Target, a DUF1801 domain-containing protein from Thalassospira: MEVRGWIFELAATDPAIGKITETLKWGEPAWLTPSRSGTTIRADWKSKTAGQIAIYVNCQTDLIDRVRSHFEGILQCEGNRAIILPLDRPLPEGPVKTVLGWALTYHHDKRKR

Starting antibody Fv, heavy and light variable domains: VH: QVQLVQSGAEVKKPGASVKVSCKASGYNIDDDAISWVRQAPGQGLEWMGVITESGNKVYAQKLQGRVTMTTDTSTSTAYMELRSLRSDDTAVYYCARDDEQGMAVWGQGTTVTVSS VL: DIQMTQSPSSLSASVGDRVTITCRASEDIIYFFSWYQQKPGKAPKLLIYAVDYLETGVPSRFSGSGSGTDFTLTISSLQPEDFATYYCQQIWETSTFGQGTKLEIK

Predicted starting complex, target first:
Amino acid sequence: MEVRGWIFELAATDPAIGKITETLKWGEPAWLTPSRSGTTIRADWKSKTAGQIAIYVNCQTDLIDRVRSHFEGILQCEGNRAIILPLDRPLPEGPVKTVLGWALTYHHDKRKR
Amino acid sequence: QVQLVQSGAEVKKPGASVKVSCKASGYNIDDDAISWVRQAPGQGLEWMGVITESGNKVYAQKLQGRVTMTTDTSTSTAYMELRSLRSDDTAVYYCARDDEQGMAVWGQGTTVTVSS
Amino acid sequence: DIQMTQSPSSLSASVGDRVTITCRASEDIIYFFSWYQQKPGKAPKLLIYAVDYLETGVPSRFSGSGSGTDFTLTISSLQPEDFATYYCQQIWETSTFGQGTKLEIK
């Protein structure tokens, strides 16, 4: 719920992102940028055994490495795809929105160089 | 070095089942989805389905009800089981690491022959 | 299911030729589209993902273009190692391959 709201808020305030297409990818909620500004974001918030939400990004991006560098001790990461958000506490809005913003402009930012 | 190594060739009779393994090395099998693709002799590629890093499974509609895809994270191995085999299931079966944009890493293929 | 139709089914060409292969999707797939090369007895090799992004290690003579439903693979100057079968793939919700295009030496 909150993650979805932040994705649409970011798109509304940054014209480089443009339209968001919300769909299911392999049975999981996914957000796409038809403009090709960003990379696909996928979420799993129905995890009943761990009490957590996972946000997935493409493993061929450097996004998880950036999260580890910028948010060590603040955001938990798994492998090269996942940011883990425990449900037993408020989601850290600032850090999460920053990462979502990086994902939604990933390709746009590479092209501006 | 990232690799997918598949189990060896199988010869089966119609009505039997086959289970092909696909062992990942050089990365954690939990990092990406595994897609399965088959190719009958002289034919094109046919996507069979995918098992995601979270364990979700999506199968091609043609194979729904006959195929099961699983993973064993402790051995870093994916499995594809095809049941009620027919002669037209004769094919090379590939596993591939699927990052939702393409499949850059493929197993070597497993030949499954279904004959009476 | 989304159907992918490749054209032509086969073609003959000479080393140095410019070659184009097309693929049409039955539905708009935006940019969820890839090209693969396959040689006999080998697994397919990813050439291009997201319509026009070249996979690491693929020669720059390969290029992709298109959007929505119509996509093209171009080889600008054909080399001996390019004689193979080429497949397009849609990866929108599920996945479907085109039927293949066999590129043969003239």
């Amino acid at each position: 719920m909150e993650v979805r709201g932040w994705i649409f808020e970011l798109a509304a305030t940054d014209p480089a992102i443009g339209k968001i297409t919300e769909t299911l990818k392999w049975g999981e909620p996914a957000w796409l940028t038809p403009s090709r500004s960003g990379t696909t974001i996928r979420a799993d918030w129905k995890s009943k055994t761990a009490g957590q939400i996972a946000i997935y990004v493409n493993c061929q991006t450097d996004l998880i490495d950036r999260v580890r560098s910028h948010f060590e001790g603040i955001l938990q990461c798994e492998g090269n795809r996942a940011i883990i958000l425990p449900l037993d506490r408020p989601l850290p809005e600032g850090p999460v929105k920053t990462v979502l913003g990086w994902a939604l402009t990933y390709h746009h930012d590479k092209r501006k160089r | 070095q990232v690799q997918l190594v598949q189990s060896g060739a199988e010869v089966k009779k119609p009505g039997a089942s086959v289970k092909v393994s696909c062992k990942a090395s050089g990365y954690n099998i939990d990092d990406d989805a595994i897609s399965w693709v088959r190719q009958a002799p002289g034919q094109g590629l046919e996507w069979m389905g995918v098992i995601t890093e979270s364990g979700n499974k999506v199968y091609a509609q043609k194979l729904q009800g006959r195929v099961t895809m699983t993973t064993d994270t402790s051995t870093s191995t994916a499995y594809m089981e095809l049941r009620s085999l027919r002669s037209d299931d004769t094919a090379v079966y590939y596993c591939a690491r699927d990052d939702e944009q393409g499949m850059a890493v493929w197993g070597q293929g497993t030949t499954v022959t279904v004959s009476s | 299911d989304i159907q992918m139709t490749q054209s032509p089914s086969s073609l003959s060409a000479s080393v140095g030729d410019r070659v184009t292969i097309t693929c049409r999707a039955s539905e708009d797939i935006i940019y969820f589209f890839s090209w693969y090369q396959q040689k006999p007895g080998k697994a397919p090799k990813l050439l291009i993902y997201a319509v026009d992004y070249l996979e690491t290690g693929v020669p720059s003579r390969f290029s992709g273009s298109g959007s929505g439903t119509d996509f093209t693979l171009t080889i600008s100057s054909l080399q001996p190692e390019d004689f193979a079968t080429y497949y397009c793939q849609q990866i929108w919700e599920t996945s479907t391959f085109g039927q293949g295009t066999k590129l043969e030496i003239k």

The target site spanned several strands and loops. It included an aromatic loop residue, W26, the basic residues R36, R42 and R81, and a loop running through N58, C59 and Q60. Numbering was sequential along each chain, not by an antibody scheme, and binder residues are always marked heavy or light. The structures were modeled, so every binding effect described here is a prediction, not a measurement.

Each variant was made from the baseline, the best design up to that point. The first baseline was the starting Fv, which had no reliable pose on the target.

Substituting Y to H at light position 31, in CDR-L1, gave a variant that ranked worse. Neither ring came with a dependable pose, so contacts could not explain the difference.

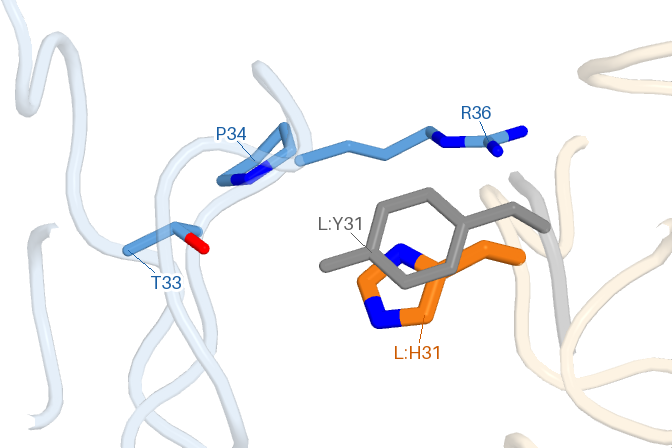
Y to H at light position 31 near target T33, P34 and R36, with the old side chain gray, the new one orange and target residues blue. The close-ups each come from a single predicted structure, whose polar contacts are dashed; some don't hold up in repeat predictions, and the text doesn't count them.

With E to Y at heavy position 100, in CDR-H3, predicted binding was weaker. An acid gave way to an aromatic ring, but the pose remained too uncertain to interpret.

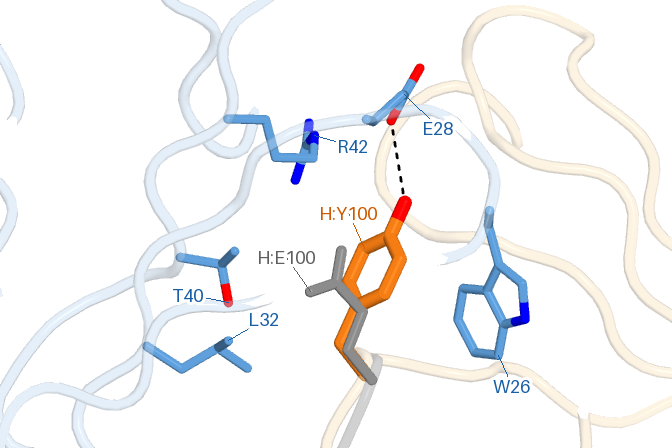
E to Y at heavy position 100 near target W26, E28 and R42, with the old binder laid onto the new pose.

Y to N at light position 49, in the framework just before CDR-L2, produced a poorer predicted binder. The Fv still had no settled placement, and the starting sequence remained the baseline.

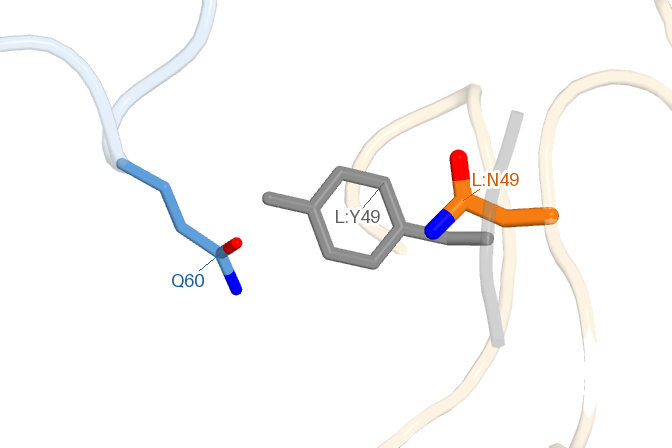
Y to N at light position 49 near target Q60.

D to A at heavy position 30, in CDR-H1, ranked better and became the baseline. A credible pose now emerged, although the alanine made no consistent contact with the target. Removing a charge from this acidic loop may have helped indirectly.

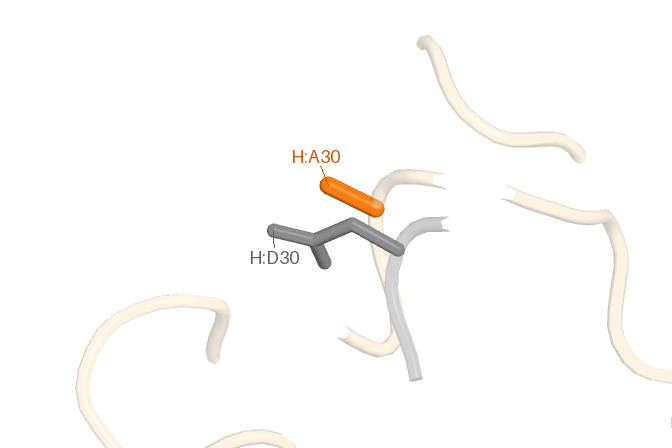
D to A at heavy position 30, with no target residue close enough to be drawn.

Together, T to A at heavy position 52 and Y to D at light position 53 were predicted to boost binding, and both were kept. In CDR-H2, the alanine lay against target W26 as the threonine had. In CDR-L2, the tyrosine had only grazed target R36 and H107, whereas the aspartate formed a salt bridge with R36. Light E93 also came to rest on target L24. The new charge pair was a plausible source of the gain, but neither substitution was tested alone.

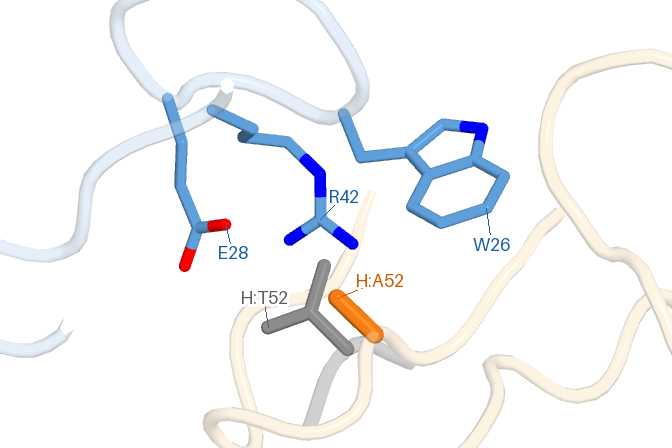
T to A at heavy position 52 near target W26, E28 and R42.

A variant combining D to Y at heavy position 32, E to D at heavy position 53 and A to D at heavy position 104 was a better predicted binder and became the baseline. Heavy Y32 gave up the aspartate's salt bridge to target R81, instead packing against C59 and Q60 and hydrogen bonding to Q60. The shorter acid at heavy 53 kept the salt bridges to target R42 and R81 but lost contact with Y56. Heavy D104, in CDR-H3, just reached target Q60, and heavy D31 gained contacts with C59 and N80. CDR-H1 thus appeared to engage more of the surface, though the credit belonged to the set.

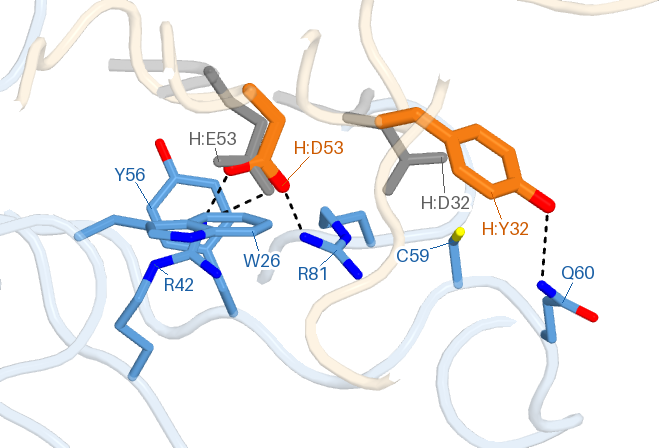
E to D at heavy position 53 and D to Y at heavy position 32 near target R42, Y56, C59, Q60 and R81.

Predicted binding was far weaker with D to H at heavy position 53, D to R at heavy position 98 and E to V at light position 93. No reliable pose survived. In the baseline, heavy D53 had paired with target R42 and R81, heavy D98 had lain against W26, and light E93, in CDR-L3, had contacted T23 and L24. Removing these acids and adding an arginine probably suited the basic site poorly.

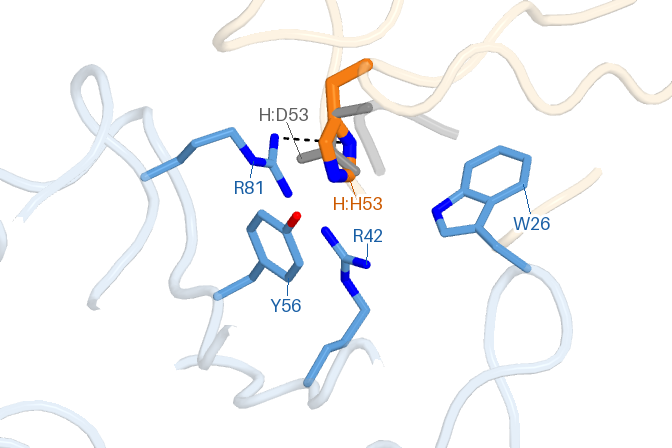
D to H at heavy position 53 near target W26, R42, Y56 and R81.

N to E at heavy position 56, in CDR-H2, ranked worse. The asparagine had hydrogen bonded to the backbone of target W26 and rested against E28. The glutamate touched W26 and formed a salt bridge with K46, but that backbone bond disappeared, as did the contact of heavy S54 with target Y56. A new charge pair apparently did not repay the lost fit.

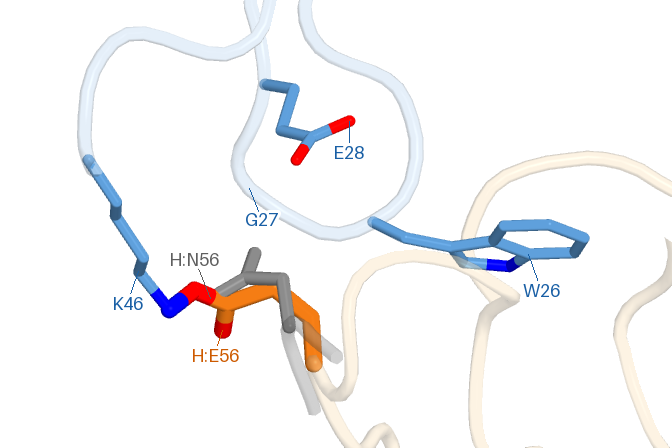
N to E at heavy position 56 near target W26, G27, E28 and K46.

Combining Y to S at heavy position 32, D to V at heavy position 53 and S to K at heavy position 54 was predicted to diminish binding greatly. The pose became unreliable. This variant removed the ring that lay on target C59 and Q60, the acid that paired with R42 and R81, and the hydroxyl that bonded to E28. Any of these losses could have contributed.

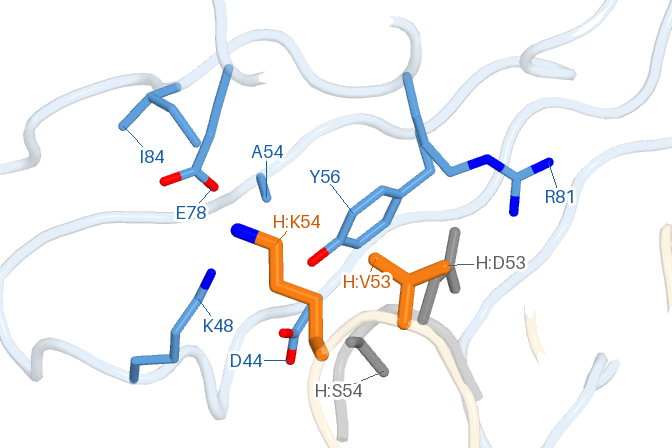
S to K at heavy position 54 and D to V at heavy position 53 near target D44, Y56 and R81, with the variant laid onto the earlier design's pose.

N to Y at heavy position 56, together with A to Y at light position 50, made a poorer predicted binder. Heavy Y56 lay against target W26 and G27 without the asparagine's hydrogen bond. Light Y50 kept its backbone bond to target R36 and added packing there, while heavy D31 lost touch with C59. Both replacements of heavy N56 had now lost the bond to the W26 backbone, suggesting that it mattered, although the light substitution clouded this comparison.

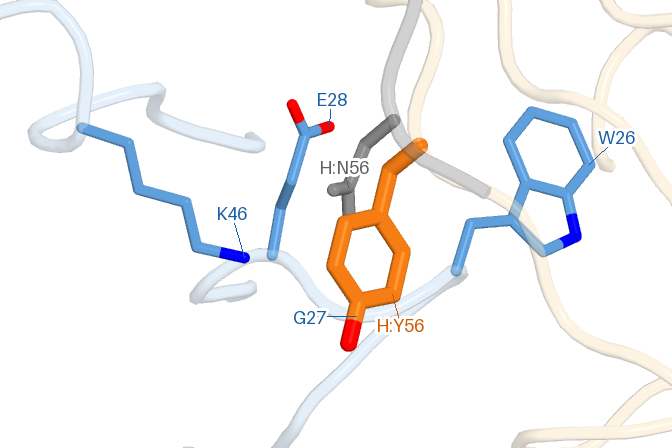
N to Y at heavy position 56 near target W26, G27, E28 and K46.

D to F at heavy position 31 weakened predicted binding. The aspartate had nestled against target C59 and N80, bonding to the backbone of N80 and, through its own backbone, to R81. The phenylalanine touched only G79. A large ring unable to form hydrogen bonds seemed a poor match for this polar spot.

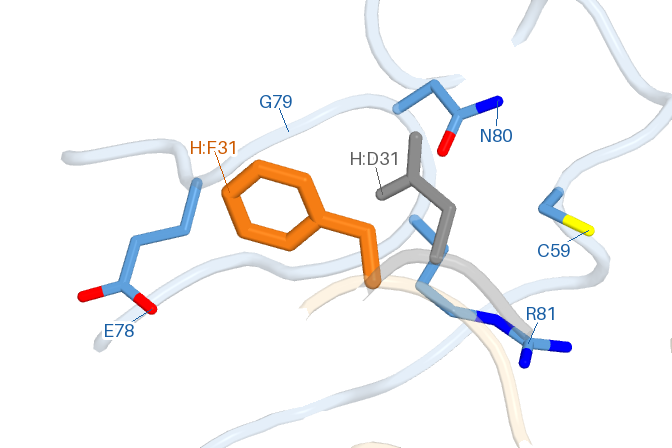
D to F at heavy position 31 near target C59, G79, N80 and R81.

D to I at heavy position 98 with Y to W at light position 31 ranked about the same, and the baseline stood. The isoleucine met target W26 as the aspartate had. The tryptophan preserved the bond to the backbone of target T33 and the packing on P34 and R36, though not on T33. Elsewhere, heavy E100 lost its contacts with target W26 and R42 and bonded to T39, while heavy N56 bonded to K46. Gains and losses may have cancelled.

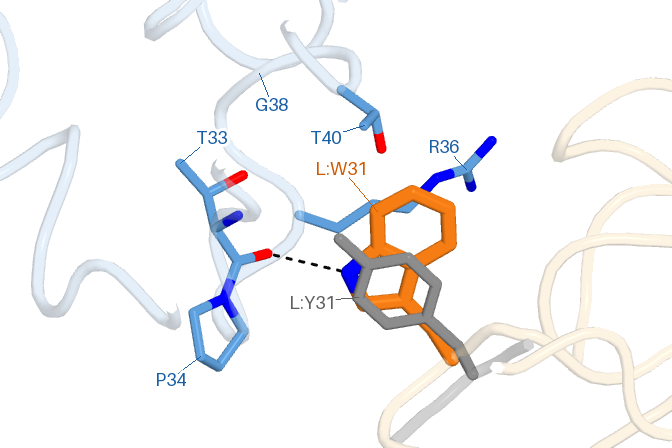
Y to W at light position 31 near target T33, P34 and R36.

The variant with S to V at heavy position 54 and D to S at heavy position 98 ranked worse. Valine kept neither the serine's hydrogen bond to target E28 nor its contact with Y56, and heavy S98 only brushed W26. Heavy D53 also came close to the like charge of target E28, and heavy N56 bonded to E28 instead of the W26 backbone. The changes suggested a less favorable seating of CDR-H2, without isolating a cause.

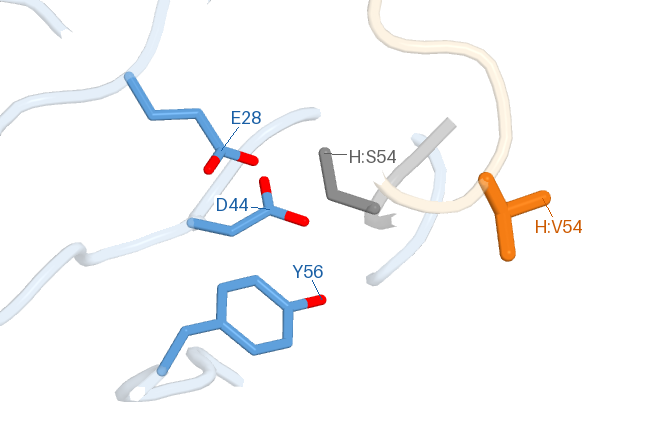
S to V at heavy position 54 near target E28, D44 and Y56.

With V to R at heavy position 50 and D to Y at light position 53, predicted binding was much weaker. The model no longer placed the Fv with confidence. Heavy V50 had packed against target W26, and light D53 had paired with R36. Because an earlier baseline had held a pose with light Y53, the long, charged arginine beside W26 was the likelier cause.

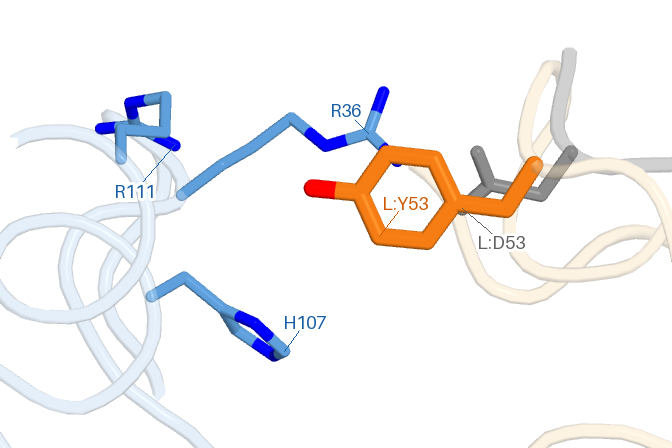
D to Y at light position 53 near target R36, H107 and R111.

D to N at heavy position 99 and W to L at light position 92 were jointly predicted to boost binding, and both entered the baseline. Heavy N99 retained the backbone bond to target N58 and the hydrogen bond to Q60, and added packing against Q60. Light L92 lost the tryptophan's contacts with target T23 and L32 but kept its backbone bond to K25. Its neighbor, light E93, gained hydrogen bonds to the backbone of target L24 and W26. The smaller side chain may have let CDR-L3 settle closer, though either substitution could have driven the gain.

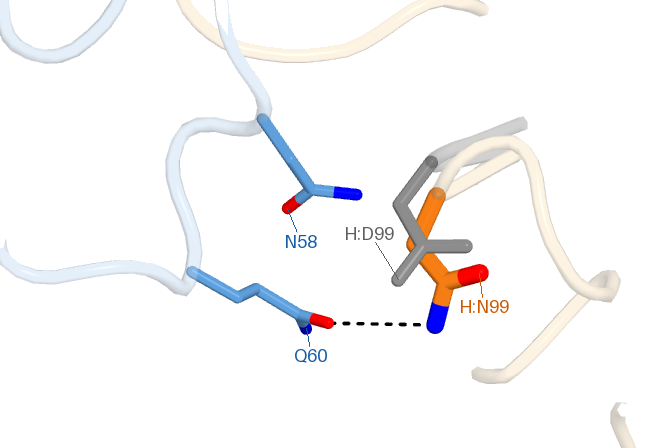
D to N at heavy position 99 near target N58 and Q60.

F to L at light position 32, in CDR-L1, gave a poorer predicted binder. Both side chains touched target L32, but with leucine, light Y31 lost its bond to T33, light L92 lost its bond to K25, and heavy N56 left E28. The ring probably helped hold the surrounding loops in position.

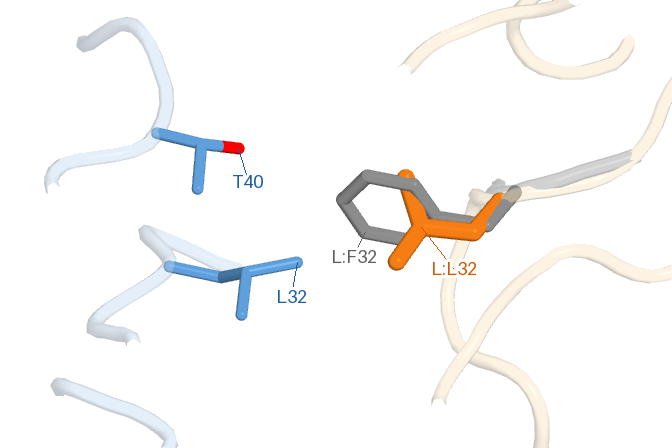
F to L at light position 32 near target L32 and T40.

I to F at heavy position 29 ranked better and was carried forward. Neither residue made lasting contact with the target, so the interface offered no explanation. This position commonly points into the antibody, and phenylalanine may have supported CDR-H1 better.

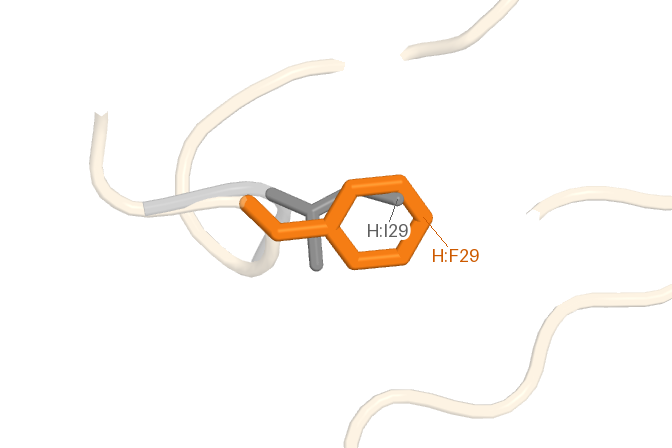
I to F at heavy position 29, with no target residue close enough to be drawn.

D to N at heavy position 53 was predicted to diminish binding. The amide still lay against target R81 and hydrogen bonded to R42, but the salt bridges were gone, along with the backbone bond between light E93 and target W26. Since the shape barely changed, this single substitution pointed to the value of the negative charge.

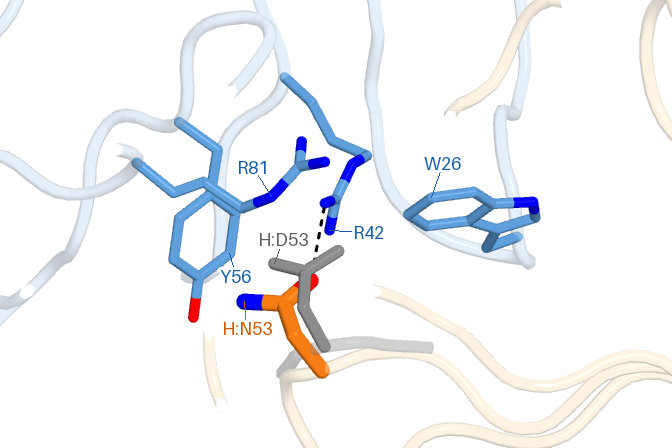
D to N at heavy position 53 near target W26, R42, Y56 and R81.

The best design overall was the baseline that had gained heavy F29. It also carried heavy A30, Y32, A52, D53, N99 and D104, and light D53 and L92. It ranked far better than the start, with a confidently predicted interface.

Final sequence: VH: QVQLVQSGAEVKKPGASVKVSCKASGYNFADYAISWVRQAPGQGLEWMGVIADSGNKVYAQKLQGRVTMTTDTSTSTAYMELRSLRSDDTAVYYCARDNEQGMDVWGQGTTVTVSS VL: DIQMTQSPSSLSASVGDRVTITCRASEDIIYFFSWYQQKPGKAPKLLIYAVDDLETGVPSRFSGSGSGTDFTLTISSLQPEDFATYYCQQILETSTFGQGTKLEIK

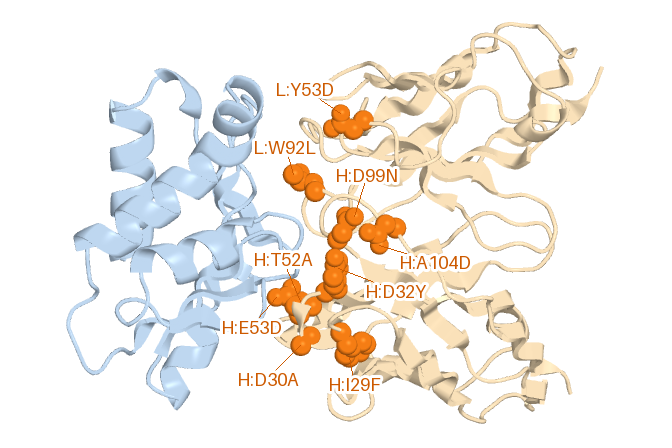
The final complex, with the target pale blue, the binder pale orange and side chains that differ from the start as orange spheres.

The predictions favored a binder that surrounded target W26 with modest side chains, heavy A33, V50, A52, V58 and D98, and offered acids to the arginines. Heavy D53 and E100 paired with target R42 and R81, and the charge at heavy 53 had the most direct support. Target R36 took an acid from CDR-L2, which in the final model was light D52 rather than the introduced D53.

Around this center, the models favored small polar residues with well-placed hydrogen bonds: heavy D31 at target N80, heavy S54 at E28, heavy N56 at the W26 backbone and heavy N99 at Q60. Aromatic rings suited heavy 32, against target C59 and Q60, and light 31 and 32, against the stretch from L32 to R36. Light positions 91 to 93 held target K25 and W26 through their backbone, while heavy F29 and A30 were preferred without steady target contact.

The predictions argued against neutralizing heavy D53, enlarging heavy D31 or N56, and replacing the ring of light F32 with leucine. Less certainly, because those substitutions came in groups, they also disfavored losing the hydroxyl at heavy 54 and placing positive charges near target W26 and its neighboring arginines.